Side-chain requirements for a minibinder against a bacterial plasmid stabilization protein

The site on this bacterial plasmid stabilization system protein poses a problem of mixed chemistry. Its strands offer isoleucine, methionine and phenylalanine side chains, while the neighbouring helices and loops place glutamate, lysine and glutamine close by. A binder must cover the hydrophobic groups without depriving the polar ones of partners. All structures and outcomes described here are computed, with effects on binding judged from predicted complexes and not from measurement.

The target sequence is: MKLNFMYEIRFSGAKAKKDFKNLLKKCNSNVKRRLEDRLKKSPYLSANYSDQLSKIEKKQAYFCYPLSGSNRILYIVIEEAKTVMIFFSGNDDAEQRFLKFHGKKKVNL

The starting design, a helical minibinder of 93 residues, is: PSLFTVYALVMAAFRDNKPKLSEQKKKDLKKLKKEVIADFLVLAEDPTPKAMAKYMDKVIQKLADKGITLRDVLTDEEYKQFTETLEQLKREN

In the starting model, the binder's first helix lays Phe4 against target Phe87 and Phe98, Tyr7 against target Gln60, Ile76 and Ile78, and Leu9 against target Ile56. The second helix covers target Ile78 with Ile37 and Phe40, anchors Ala44 to target Gly13 through a backbone hydrogen bond, and pairs Lys33 with target Glu80. Glu78 of the fourth helix also rests on target Ile56. Substitutions always refer to the binder, and each variant is built on and compared with the current lead, initially this design.

After Tyr7His and Ala12Asp, the binder is predicted to bind more loosely. Histidine only grazes target Gln60 and Ile76 and no longer reaches target Ile78, while Asp12 loses alanine's faint contact with target Ile56 and Glu57. The binder shifts, and its Met11 leaves target Gln60. A smaller, more polar ring may cover the isoleucines poorly, although a new carboxylate near target Glu57 could also contribute.

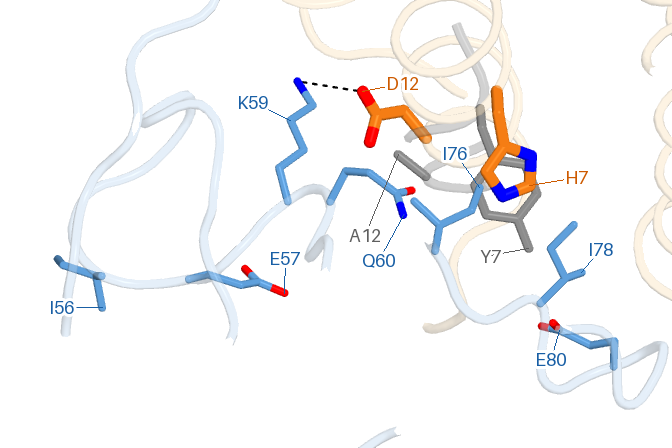
Tyr7His and Ala12Asp near target Ile56, Glu57, Gln60, Ile76 and Ile78, with old side chains in gray, new ones in orange and target residues in blue. The close-ups each come from a single predicted structure, whose polar contacts are dashed; some don't hold up in repeat predictions, and the text doesn't count them.

Ala44Ser, Pro47Glu and Glu78Asn together make the binder a poorer predicted partner. Ser44 retains the backbone bond to target Gly13 and the packing against target Met85, and Glu47 meets that glycine more fully than proline does. Asn78, however, loses target Ile56. The binder moves, gaining a backbone hydrogen bond from Leu41 to target Arg10 but separating Met11 from target Gln60. The lost packing may outweigh the gains.

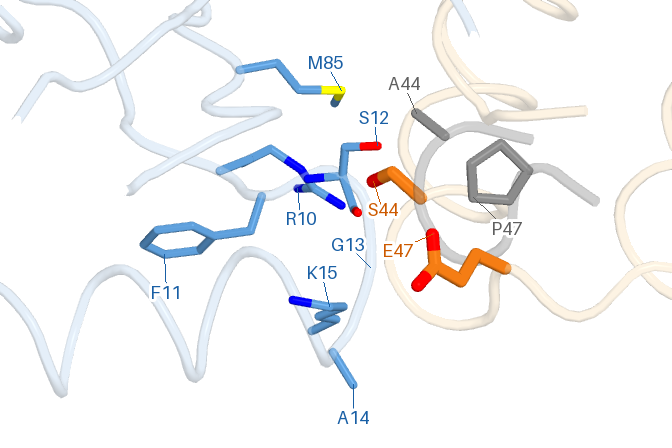
Ala44Ser and Pro47Glu beside target Arg10, Ser12, Gly13 and Met85.

Once Leu32Ile is introduced, the modelled interaction persists essentially unaltered. Neither isomer makes steady contact with the target from this position in the second helix, and the lead is kept.

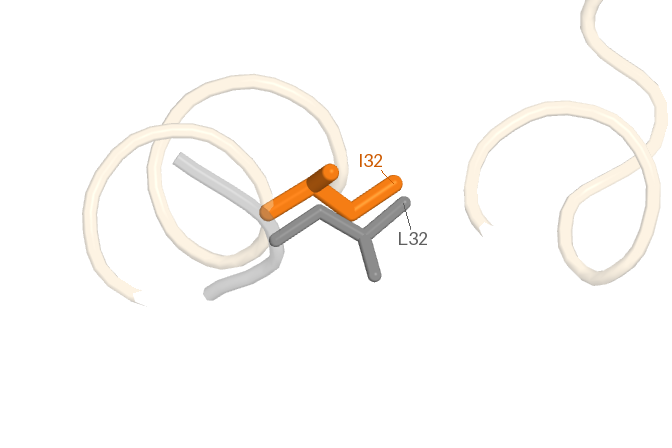
Leu32Ile, with no target residue near enough to be drawn.

Our model suggests that Ala44Gly with Glu45Lys severely hinders recognition of the target. No reliable complex emerges, so any explanation rests on the earlier structure. Glycine removes the methyl group lying against target Met85 and tends to destabilize helices, while lysine reverses a charge at the fringe of target Arg10. Either could be costly.

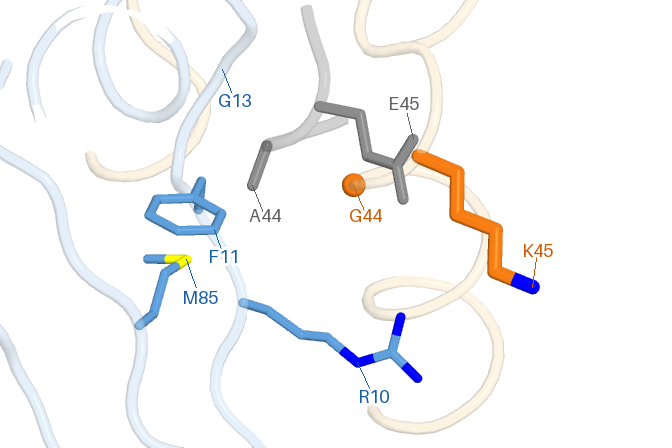
Ala44Gly and Glu45Lys near target Arg10, Phe11, Gly13 and Met85.

After Lys33Tyr, the binder is expected to bind more loosely, and its placement becomes uncertain. The lysine forms a salt bridge with target Glu80 that neutral tyrosine cannot reproduce. Because this substitution stands alone, it argues for a positive charge here.

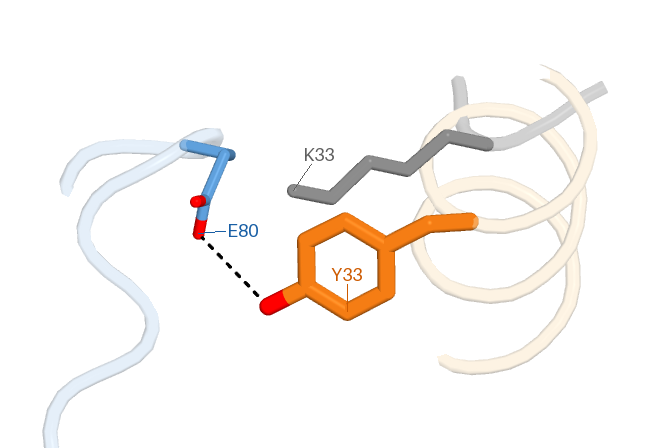
Lys33Tyr opposite target Glu80.

The combination of Leu41Phe, Ala44Val and Glu45Gln makes predicted binding far worse, leaving no dependable binding mode. In the lead, Leu41 lies against target Arg10 and Ala44 sits backbone to backbone with target Gly13. An aromatic ring and a branched valine may crowd this close approach, while glutamine removes a charge near the arginine. These effects cannot be separated.

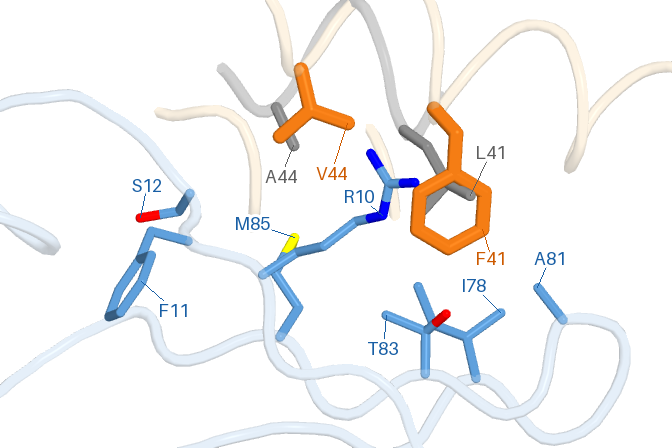
Leu41Phe and Ala44Val facing target Arg10, Ser12, Ile78 and Met85.

Once Phe4Lys is introduced, the predicted interaction strengthens. Whereas phenylalanine contacts target Phe87 and Phe98, lysine lies along target Gln60, Ala61, Tyr62, Ile76 and Phe87 and hydrogen-bonds to the Gln60 backbone. Binder Leu3 now packs against target Phe87, although Met11 leaves target Gln60. Lysine seems suited to this boundary because its methylene groups cover nonpolar surface while its amine can reach a carbonyl. The variant becomes the current lead.

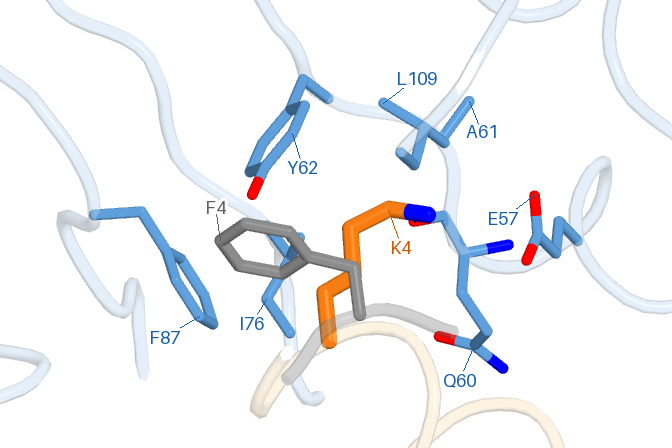
Phe4Lys among target Gln60, Ala61, Tyr62, Ile76 and Phe87.

Our model suggests that Leu3Gln greatly impairs recognition. The complex can no longer be placed with confidence. Leucine covers target Phe87 from the first helix, and a polar amide of similar size is probably a poor partner for that aromatic ring.

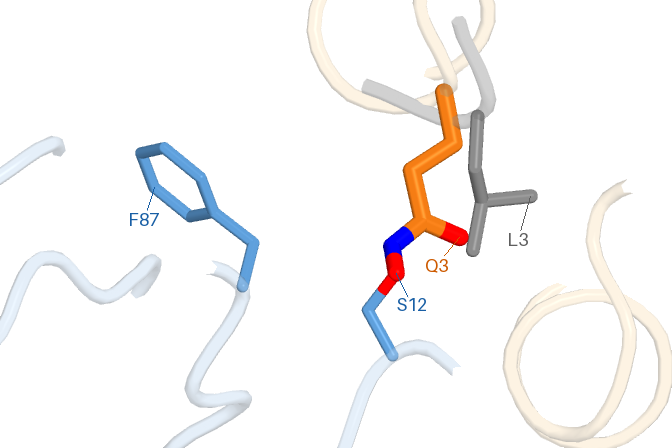
Leu3Gln beside target Ser12 and Phe87.

After Thr5Gly and Ala8Arg, the binder is predicted to bind much more loosely. In the lead, Thr5 brushes target Glu57, and Ala8 fits against target Glu57 and Gln60. Arginine might seem complementary to the glutamate, yet no credible complex results. It may be too large, or glycine may weaken the first helix.

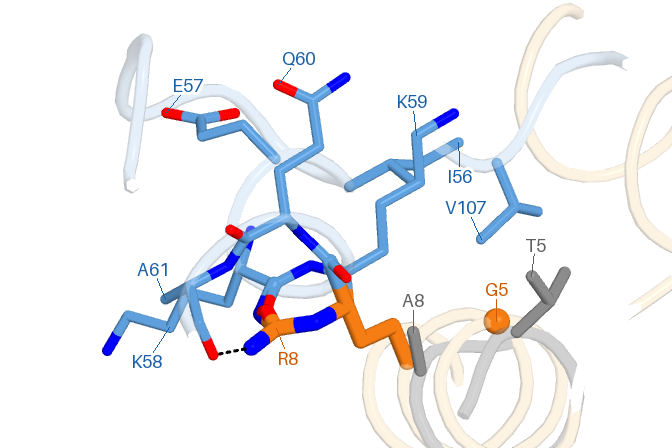
Ala8Arg and Thr5Gly near target Ile56, Glu57, Lys59 and Gln60.

With Ala8Phe and Glu45Tyr, the binder is predicted to bind far worse, again without a trustworthy arrangement. One ring replaces a methyl group against target Glu57 and Gln60, and the other replaces a carboxylate bordering target Arg10, Gly13 and Ala14. Crowding at position 8 would fit the arginine result, but neither variant tests it alone.

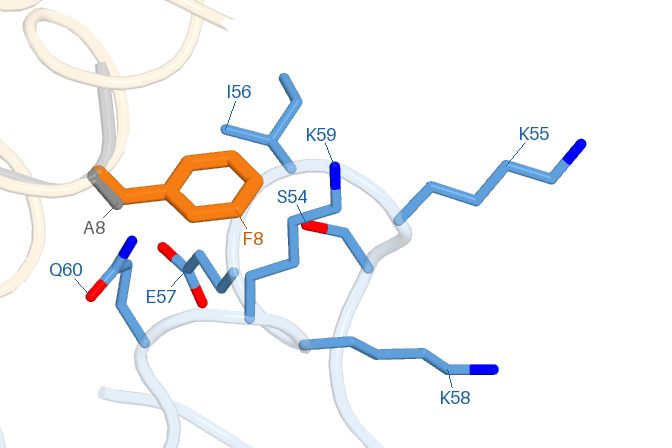
Ala8Phe, laid onto the earlier design's pose, beside target Ile56, Glu57, Lys59 and Gln60.

Once Leu9Glu is introduced, the computed interaction weakens. Glutamate abandons leucine's contact with target Ile56, and the losses spread: binder Glu78 leaves the same isoleucine, Ala8 leaves target Glu57, and Phe40 leaves target Met85. Hydrophobic packing at position 9 therefore appears to help seat the wider interface.

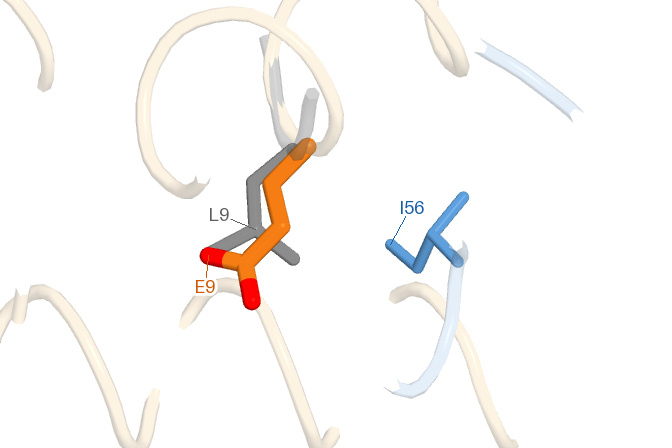
Leu9Glu beside target Ile56.

Our model suggests that Ala8Thr with Gln81Glu enhances recognition. Threonine packs against target Ile56, whereas alanine lies on target Glu57 and Gln60. In the fourth helix, Glu81 keeps glutamine's contact with target Ile56, and nearby Glu78 gains a salt bridge to target Lys59. A compact branched side chain and added negative charge could both suit this region, so the credit remains with the pair. Both are carried into the new lead.

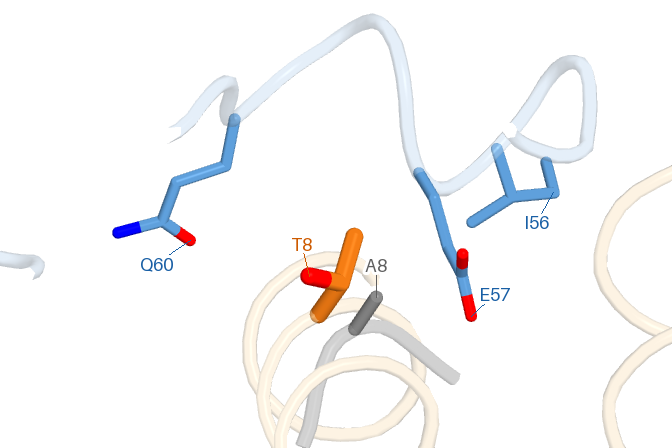
Ala8Thr near target Ile56, Glu57 and Gln60.

After Leu3His, Leu41Trp and Glu45Phe, the binder is expected to bind far more loosely, and no convincing complex forms. Histidine replaces the leucine covering target Ser12 and Phe87, echoing the earlier polar substitution there. The other two put large rings near target Arg10, where they may obstruct the second helix. Every variant altering Glu45 has fared very poorly, though always with accompanying substitutions.

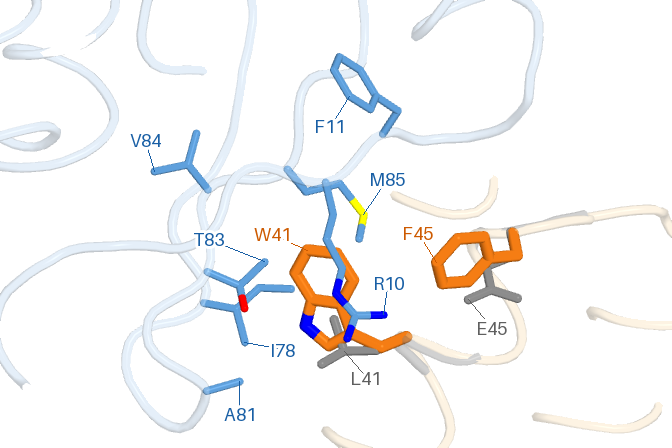
Leu41Trp and Glu45Phe, superimposed on the earlier design's pose, near target Arg10, Phe11, Ile78 and Met85.

Pro47Phe together with Glu81Asn worsens predicted binding. The loop residue at position 47 trades target Gly13 for Ser12, Asn81 still contacts target Ile56, and binder Thr5 loses its packing against target Glu57. These modest changes do not clearly explain the decline, although losing the loop's rigid proline or the charge at position 81 could matter.

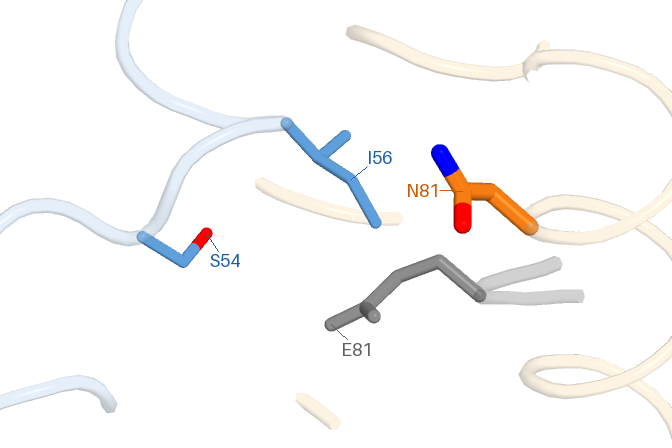
Glu81Asn near target Ser54 and Ile56.

Once Lys34Leu is introduced, the modelled interaction weakens sharply, and the binder has no well-defined placement. Lys34, in the second helix, makes no steady contact with the target, so the contacts offer no explanation.

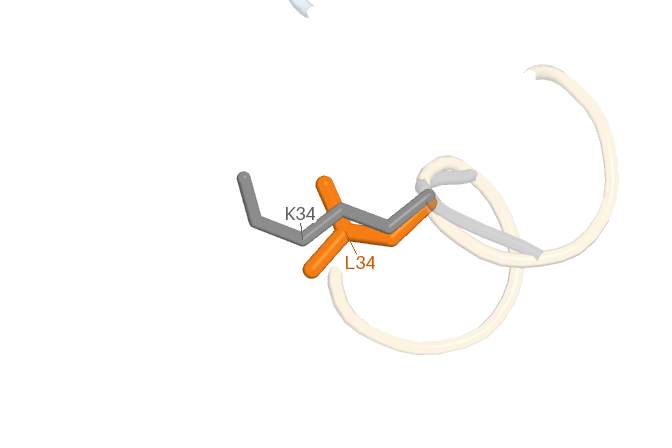
Lys34Leu laid onto the earlier design's pose, with no target residue close enough to appear.

Our model suggests that Arg15Gln, Lys34Leu and Val42Lys together improve recognition. Leu34 now rests against target Glu80, and binder Ile37 gains packing on target Ile78, while Thr5 loses packing on target Glu57. Positions 15 and 42 have no steady target contact before or after. Since Lys34Leu alone is so unfavorable, its effect appears to depend on one or both companions, perhaps through the binder's own structure or charge distribution. All three are retained.

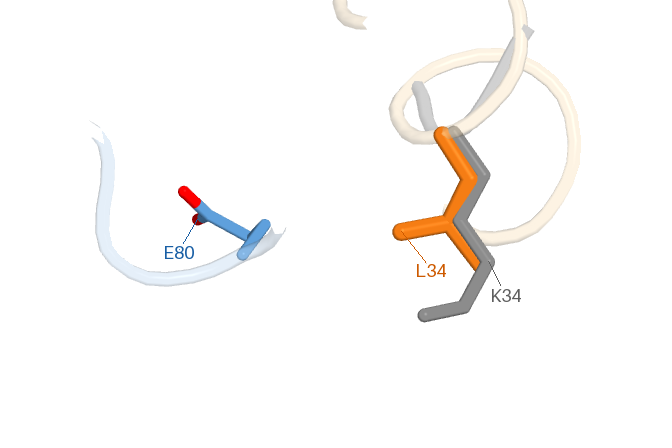
Lys34Leu beside target Glu80.

This variant is the best design overall, with a confidently modelled interface and far better predicted binding than the start. It carries Phe4Lys, Ala8Thr, Arg15Gln, Lys34Leu, Val42Lys and Gln81Glu. In its final model, binder Lys4 hydrogen-bonds to the backbone of both target Glu57 and Gln60, and Thr5 also hydrogen-bonds to target Glu57.

Its sequence is: PSLKTVYTLVMAAFQDNKPKLSEQKKKDLKKLKLEVIADFLKLAEDPTPKAMAKYMDKVIQKLADKGITLRDVLTDEEYKEFTETLEQLKREN

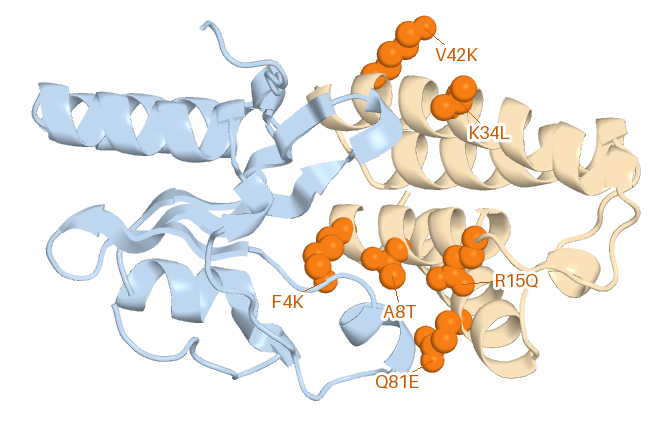
The whole final complex, with the target in pale blue, the binder in pale orange and side chains that differ from the start as orange spheres.

For this target, the predictions favor hydrophobic packing bordered by well-placed charges. Single substitutions give the clearest support to four binder positions: leucine at 3 against target Phe87, lysine at 4 reaching the target Gln60 backbone, leucine at 9 against target Ile56, and lysine at 33 paired with target Glu80. With less direct evidence, they favor Tyr7, Ile37 and Phe40 over the target's strand isoleucines, Leu41 against target Arg10, and compact residues at 8 and 44, namely threonine by target Ile56 and alanine by target Gly13 and Met85. Glutamates at 78 and 81 appear to suit the region of target Ile56 and Lys59, and Glu45 and Pro47 are best kept. The predictions disfavor polar replacements at 3 and 9, loss of charge at 33, and leucine at 34 without its accompanying substitutions. More tentatively, they disfavor bulky residues at 8, 41 and 45, and glycine in the contacting helices.